# Side-chain variants of a minibinder against an RlpA-like protein

The target was the RlpA-like protein double-psi beta-barrel domain-containing protein from Suillineae.

Target sequence: MYSLTTAFITLCAILPTTLATPTQPNGTVTTALERRITYTGEGTWYDNAITAGACGYQDSTSEATVAISTSLYGSGGYCDRYIQVTNTNTGQSATGLTRDECPFCDTYDLDMSPGLFEQLGTLSDGEIPISWQFI

Starting binder sequence: MRTTVTVDGKEYEVESDEDGNSIVVRLNGVEIPISEEDRAFIREAFARFKKKPGFSVDNVPKSQFRFFVKRVLRA

Predicted starting complex, target first:
């Protein structure tokens, strides 16, 4: 069980190193603050190849893509963004590309292509607990 | 449309029209109440799905109906 002192030490280590904005190419900007935010939620998978995603791409099931909640999707501002996803049961991590909208998701839940989900677990798991961040 | 999803080892039946106006969730044939907040949520969600190319209510992923059932059960 974590102690209060462990949480306190973690908070103190963050602030000075994250005020610098890293250089990013035009058109894909992930700020230092966004990279410091870790979201938690539930991850599932779906057959993303049945129809084109909300971002307008026809991706295959083997591509590591993800559908994000309508709250995050908005008007498409978070299309073509990279995320690092971690299965919090196992510690397995993988990189996904945002390519679709999940209207039924809670804000930080993810619906993944099979190709992304299989890097984090087996399809028969159905649902895994996740943490993730923009990268 | 009609589908089934499993949440915590239980099978739920989900039925809906194409707009989400008549959505019903059942466990063992018994309807589970859906709050007005959740009814508004699902109607908006269907409106968002309709904007996707090639929409059909039969193409809504089961994983997304599962998210909705989990939402209803928390209410």
């Amino acid at each position: 069980m974590y102690s209060l002192t462990t949480a306190f030490i973690t908070l103190c280590a963050i602030l000075p190193t994250t005020l610098a904005t890293p250089t990013q190419p035009n058109g894909t900007v992930t700020t230092a603050l966004e990279r410091r935010i870790t979201y938690t939620g539930e991850g599932t998978w779906y057959d993303n190849a049945i129809t084109a995603g909300a971002c307008g791409y026809q991706d295959s099931t083997s591509e590591a893509t993800v559908a994000i909640s309508t709250s995050l999707y908005g008007s498409g501002g978070y299309c073509d963004r990279y995320i690092q996803v971690t299965n919090t049961n196992t510690g397995q991590s993988a990189t996904g590309l945002t390519r679709d909208e999940c209207p039924f998701c809670d804000t930080y839940d993810l619906d993944m292509s099979p190709g992304l989900f299989e890097q984090l677990g087996t399809l028969s798991d159905g649902e895994i607990p996740i943490s993730w961040q923009f990268i | 449309m009609r589908t089934t999803v499993t949440v915590d080892g239980k099978e739920y039946e989900v039925e809906s029209d194409e707009d989400g106006n008549s959505i019903v969730v059942r466990l063992n044939g018994v309807e589970i109440p859906i709050s007005e907040e959740d009814r508004a949520f699902i109607r908006e969600a269907f409106a968002r799905f309709k904007k996707k190319p090639g929409f059909s209510v039969d193409n809504v992923p089961k994983s997304q109906f599962r998210f909705f059932v989990k939402r209803v059960l928390r209410a």

All structures and binding effects described here were computed rather than measured, and may be mistaken.

## 1. Q64L and K70R

The variant carrying Q64L and K70R scored far below the starting design. In the binder's second helix, Gln64 had rested against target Cys102 and Phe104, while Lys70 formed a salt bridge with target Glu127. The variant could not be placed reliably, and the two mutations' effects could not be separated here.

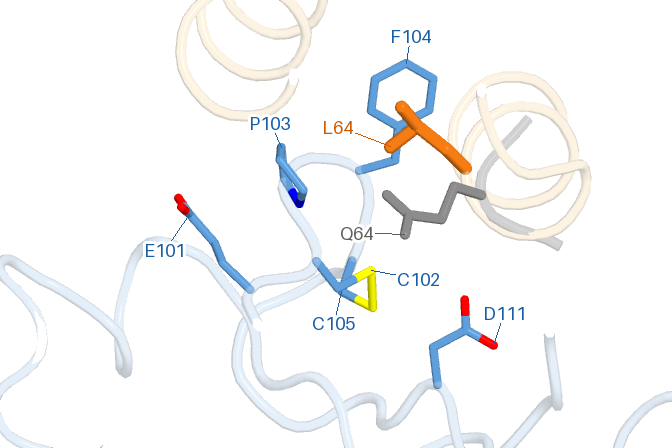
Q64L overlaid on the earlier pose near Cys102, Phe104 and Asp111, with the old side chain gray, the new one orange and target residues blue. The close-ups each come from a single predicted structure, whose polar contacts are dashed; the text goes by what most predictions agree on, which may be fewer bonds.

## 2. Q64Y

Q64Y underperformed the starting design in silico. Tyrosine kept the contacts with target Cys102 and Phe104 and added Pro103. However, binder Phe49 lost Pro103, and binder Arg48 lost its hydrogen bond to the target Gly74 backbone, suggesting that the ring disturbed neighbouring interactions.

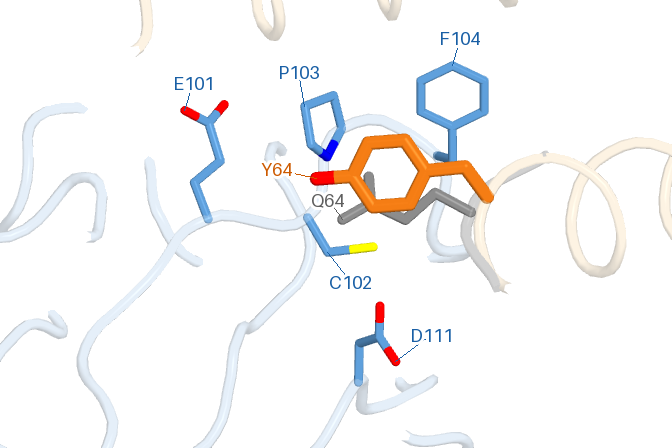
Q64Y beside target Cys102, Pro103 and Phe104.

## 3. Q64W

With Q64W, the binder scored below the starting design. Tryptophan touched target Cys102, Pro103 and Phe104 and hydrogen-bonded to Asp111, but binder Phe49 lost both Pro103 and Phe104. The added bulk probably cost more than the new bond returned.

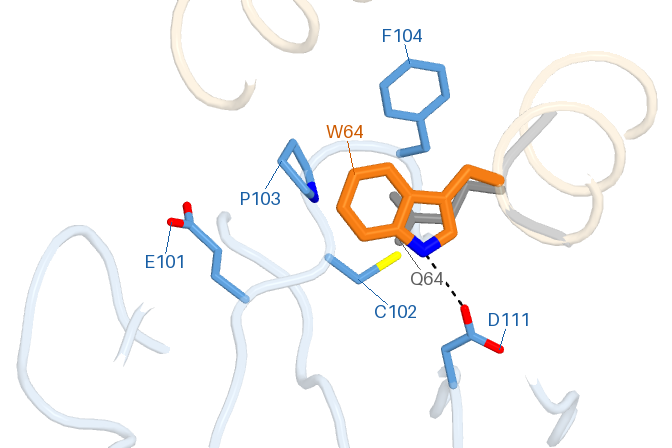
Q64W among target Pro103, Phe104 and Asp111.

## 4. K52E

The charge reversal K52E fell far below the starting design. Binder Lys52, in a loop, had formed a salt bridge with target Asp100 and a hydrogen bond to the Glu101 backbone. Glutamate instead put negative charge beside target Glu101, and the binder shifted, plausibly through repulsion.

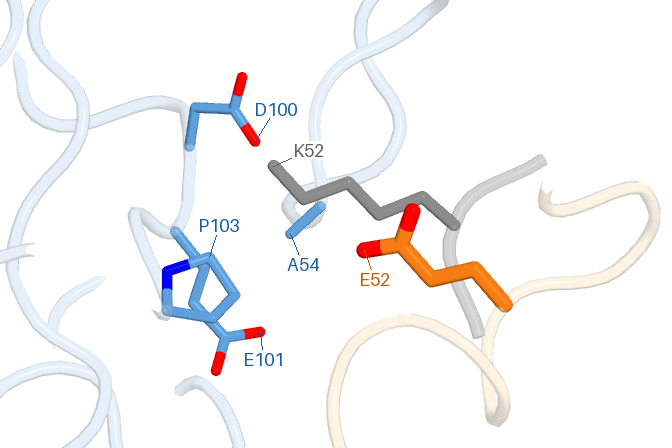
K52E near target Ala54, Asp100 and Glu101.

## 5. F46H

F46H scored about level with the starting design, which remained the current lead. In the first helix, histidine met target Phe104 as phenylalanine had, although binder Phe67 lost touch with that residue. A smaller, more polar ring appeared tolerable here.

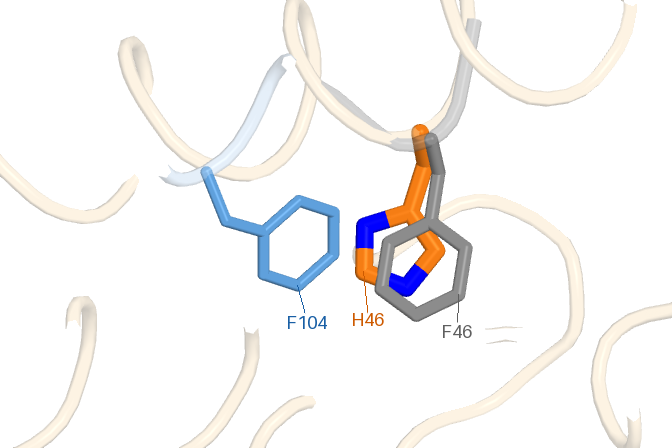
F46H beside target Phe104.

## 6. Q64L

On its own, Q64L greatly underperformed the current lead in silico. No dependable binding geometry emerged, so this mutation sufficed for a loss like that of variant 1. Leucine lacks glutamine's amide, and the site beside target Cys102 and Phe104 may need a polar group.

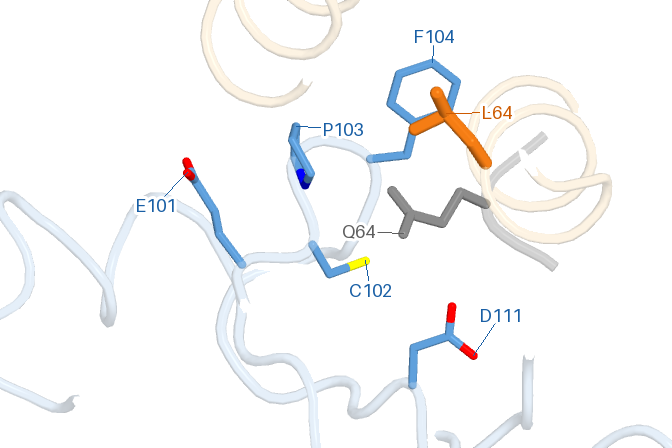
Q64L overlaid on the earlier pose near target Cys102, Phe104 and Asp111.

## 7. F65L and R74E

Together, F65L and R74E outperformed the starting design in silico, and this variant became the current lead. Binder Leu65 still lay against target Phe104, whereas Glu74 gave up arginine's salt bridge to target Asp106. Binder Ser63 and Gln64 gained hydrogen bonds to the target's Trp45 backbone and Asp111, respectively, and binder Pro53 reached target Ala52. The second helix may have settled better, but this comparison could credit neither mutation alone.

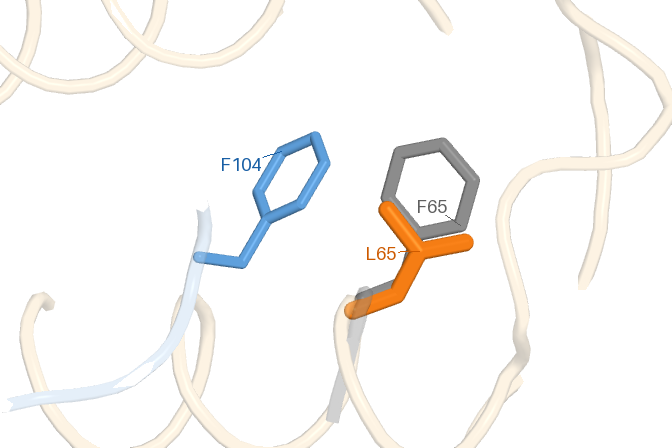
F65L beside target Phe104.

## 8. S56K

S56K scored far below the current lead. Neither serine nor lysine made a lasting target contact from this loop position, yet the binder adopted a different pose. Direct contacts did not explain the result.

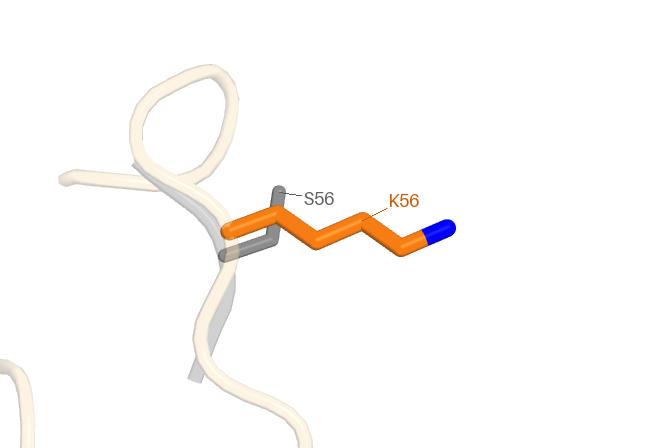
S56K, with the old binder overlaid on the new pose.

## 9. F46L

The F46L variant underperformed the current lead by a wide margin in silico. Binder Phe46 had leaned on target Phe104, and with leucine the complex could not be modelled reliably. Since histidine had been tolerated, a flat ring may matter more here than hydrophobicity alone.

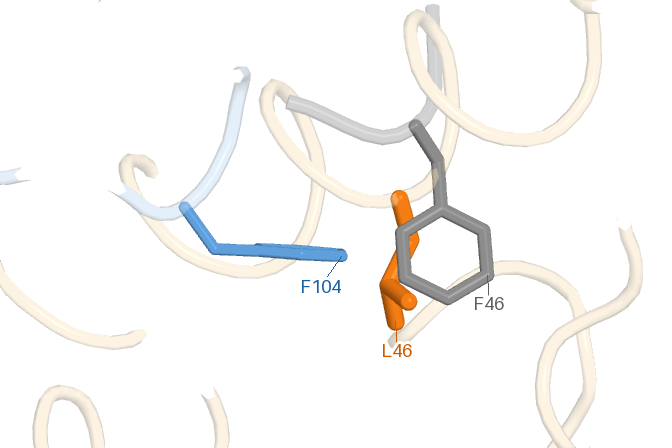
F46L shown with target Phe104.

## 10. R48W and S63G

Combining R48W with S63G put the design far below the current lead. Tryptophan still touched target Glu101 and Pro103 but lost arginine's salt bridge to Glu101 and hydrogen bond to Gly74. Glycine kept a bond to the target Trp45 backbone but lost serine's bond to Asp111. Either loss of polar pairing could have contributed.

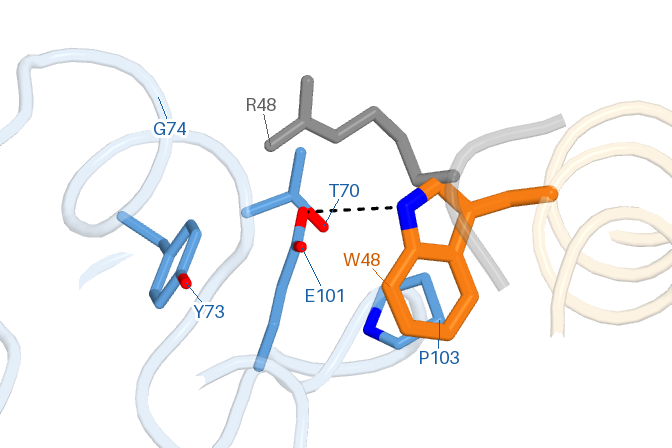
R48W among target Thr70, Gly74, Glu101 and Pro103.

## 11. A45F

A45F sharply underperformed the current lead in silico. Alanine in the first helix had fitted against target Pro103 and Phe104, whereas phenylalanine touched only Phe104, in a different pose. There was probably too little room for a ring.

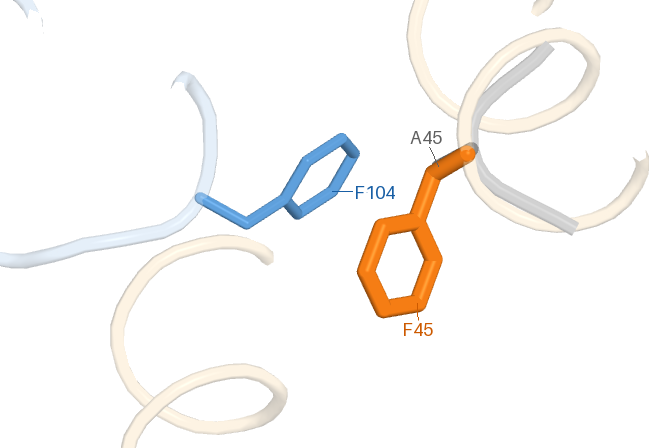
A45F near target Phe104, with the old binder overlaid on the new pose.

## 12. Q64M and K70N

The pair Q64M and K70N scored far below the current lead. Its placement on the target was uncertain. Methionine removed the amide that had bonded to target Asp111, and asparagine removed the charge paired with target Glu127, so either could have been responsible.

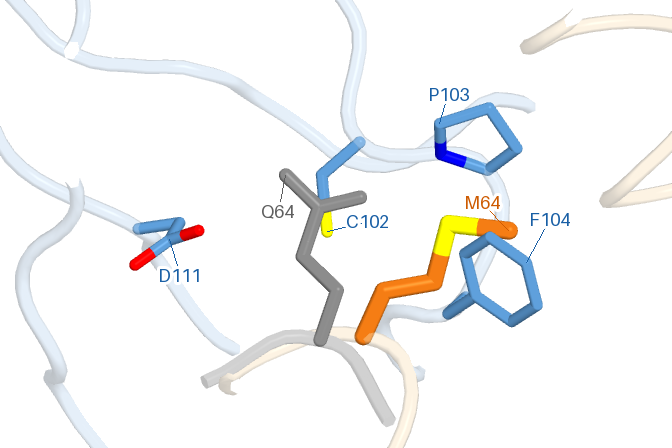
Q64M overlaid on the earlier pose near target Cys102, Phe104 and Asp111.

## 13. E74R

The reversion E74R scored above the current lead and was carried forward. Arginine near the binder's C-terminus restored the salt bridge to target Asp106, where glutamate had made no stable contact. The lead now differed from the start only by F65L, which identified leucine as the helpful change in variant 7.

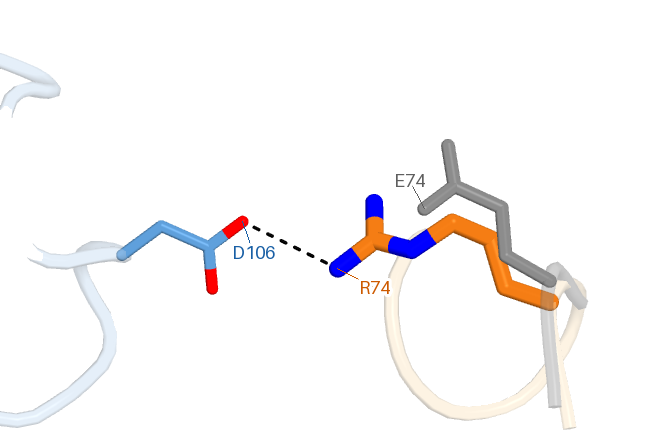
E74R beside target Asp106.

## 14. A45I and F46Y

A45I with F46Y underperformed the current lead heavily in silico. Isoleucine kept target Pro103 but lost Phe104, which tyrosine still touched. Binder Arg48 no longer lay against target Glu101 and Pro103, and binder Lys52 lost its bond to the Glu101 backbone. Extra bulk at either position may have displaced the first helix.

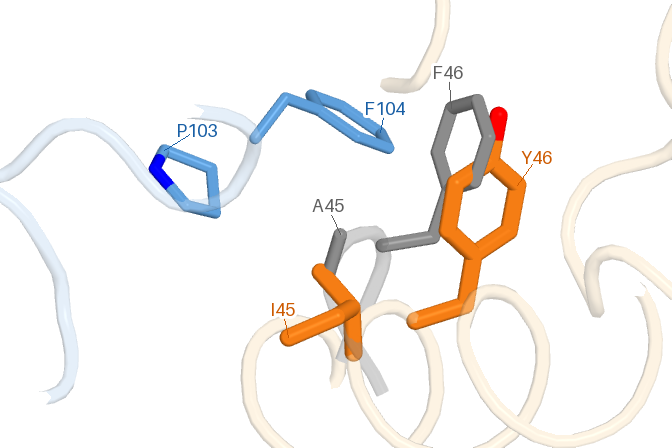
A45I and F46Y near target Pro103 and Phe104.

## 15. R66A

R66A dropped the design far below the current lead. Arginine in the second helix had lain along target Glu127 and formed a salt bridge with it, while alanine made no persistent contact. Binder Lys70, the glutamate's other partner, apparently could not compensate.

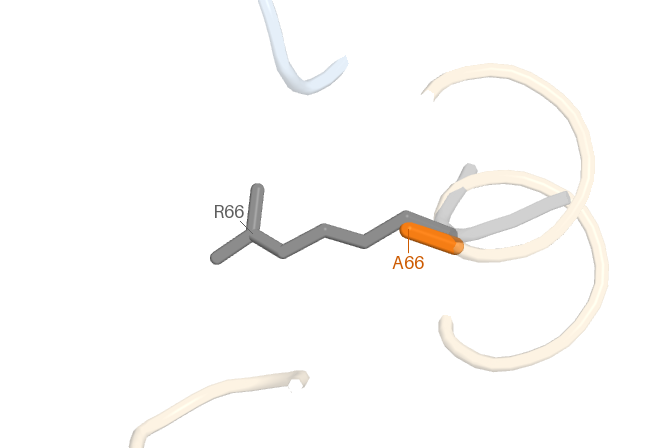
R66A, with the old binder overlaid on the new pose.

## 16. A45F

Introduced with binder Arg74 restored, A45F scored far below the current lead. This time no trustworthy pose emerged. The result was consistent with a tight space against target Pro103 and Phe104 that suited alanine's methyl group.

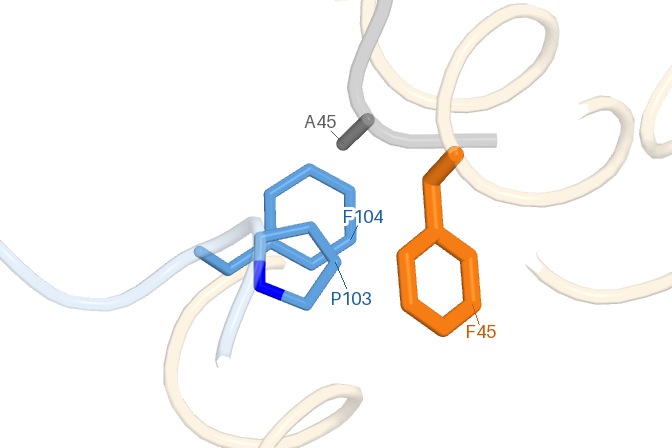
A45F shown with target Pro103 and Phe104.

## 17. I42A

I42A greatly outperformed the current lead in silico and replaced it. Isoleucine in the first helix had pressed against target Phe104, which alanine only grazed, and binder Ser63 lost contact with target Thr44. These losses did not themselves explain the gain, though a smaller side chain may have eased crowding around Phe104.

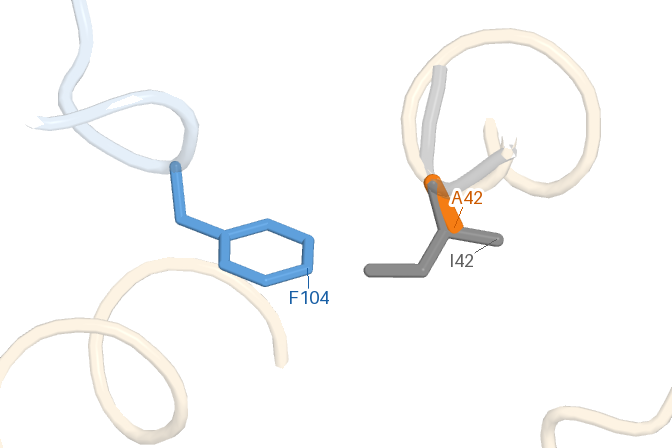
I42A beside target Phe104.

## 18. K52R

K52R roughly matched the current lead in silico and was not retained. Arginine preserved the salt bridge to target Asp100 and the hydrogen bond to the Glu101 backbone, but lost lysine's packing against Ala54 and Glu101. Positive charge seemed to matter more than exact shape.

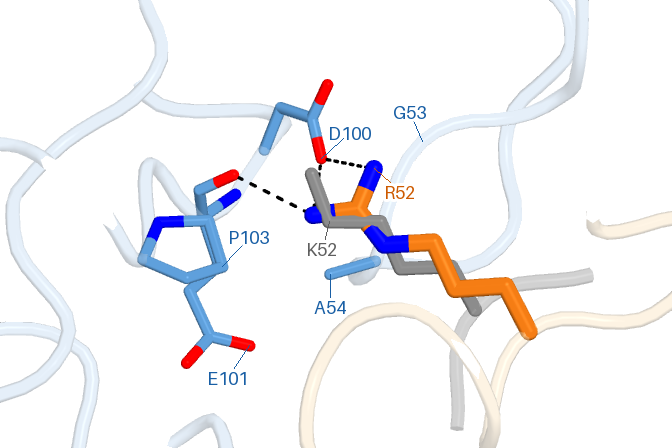
K52R near target Ala54, Asp100 and Glu101.

## The final design and what the target favors

The best design was variant 17, which carried I42A and F65L and scored far above the start.

Final binder sequence: MRTTVTVDGKEYEVESDEDGNSIVVRLNGVEIPISEEDRAFAREAFARFKKKPGFSVDNVPKSQLRFFVKRVLRA

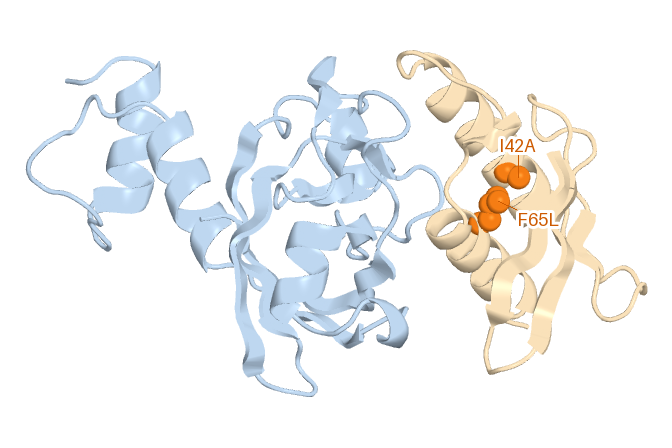
The final complex, with the target pale blue, the binder pale orange and the I42A and F65L side chains as orange spheres.

The predictions favored a close but uncrowded hydrophobic cluster around target Pro103 and Phe104, built from binder Phe41, Ala45, Phe46, Phe49, Val60, Leu65, Phe67 and Phe68. Alanine was preferred at binder positions 42 and 45, and leucine over phenylalanine at 65. Position 46 accepted phenylalanine or histidine but fared badly with leucine. At 64, glutamine scored above every replacement, and in the final model it joined binder Ser63 in hydrogen-bonding to target Asp111.

Around that cluster, the predictions favored positive side chains facing the target's acids: binder Arg48 with Glu101, lysine or arginine at 52 with Asp100, Arg66 and Lys70 with Glu127, and Arg71 and Arg74 with Asp106. Single mutations supported this at 52, 66 and 74, while the others rested on modelled contacts or paired mutations. The changes predicted to be worth avoiding were bulk at binder position 45, aromatic or nonpolar replacements at 64, acids at 52 or 74, loss of Arg66, and lysine at 56, even though that position made no direct contact.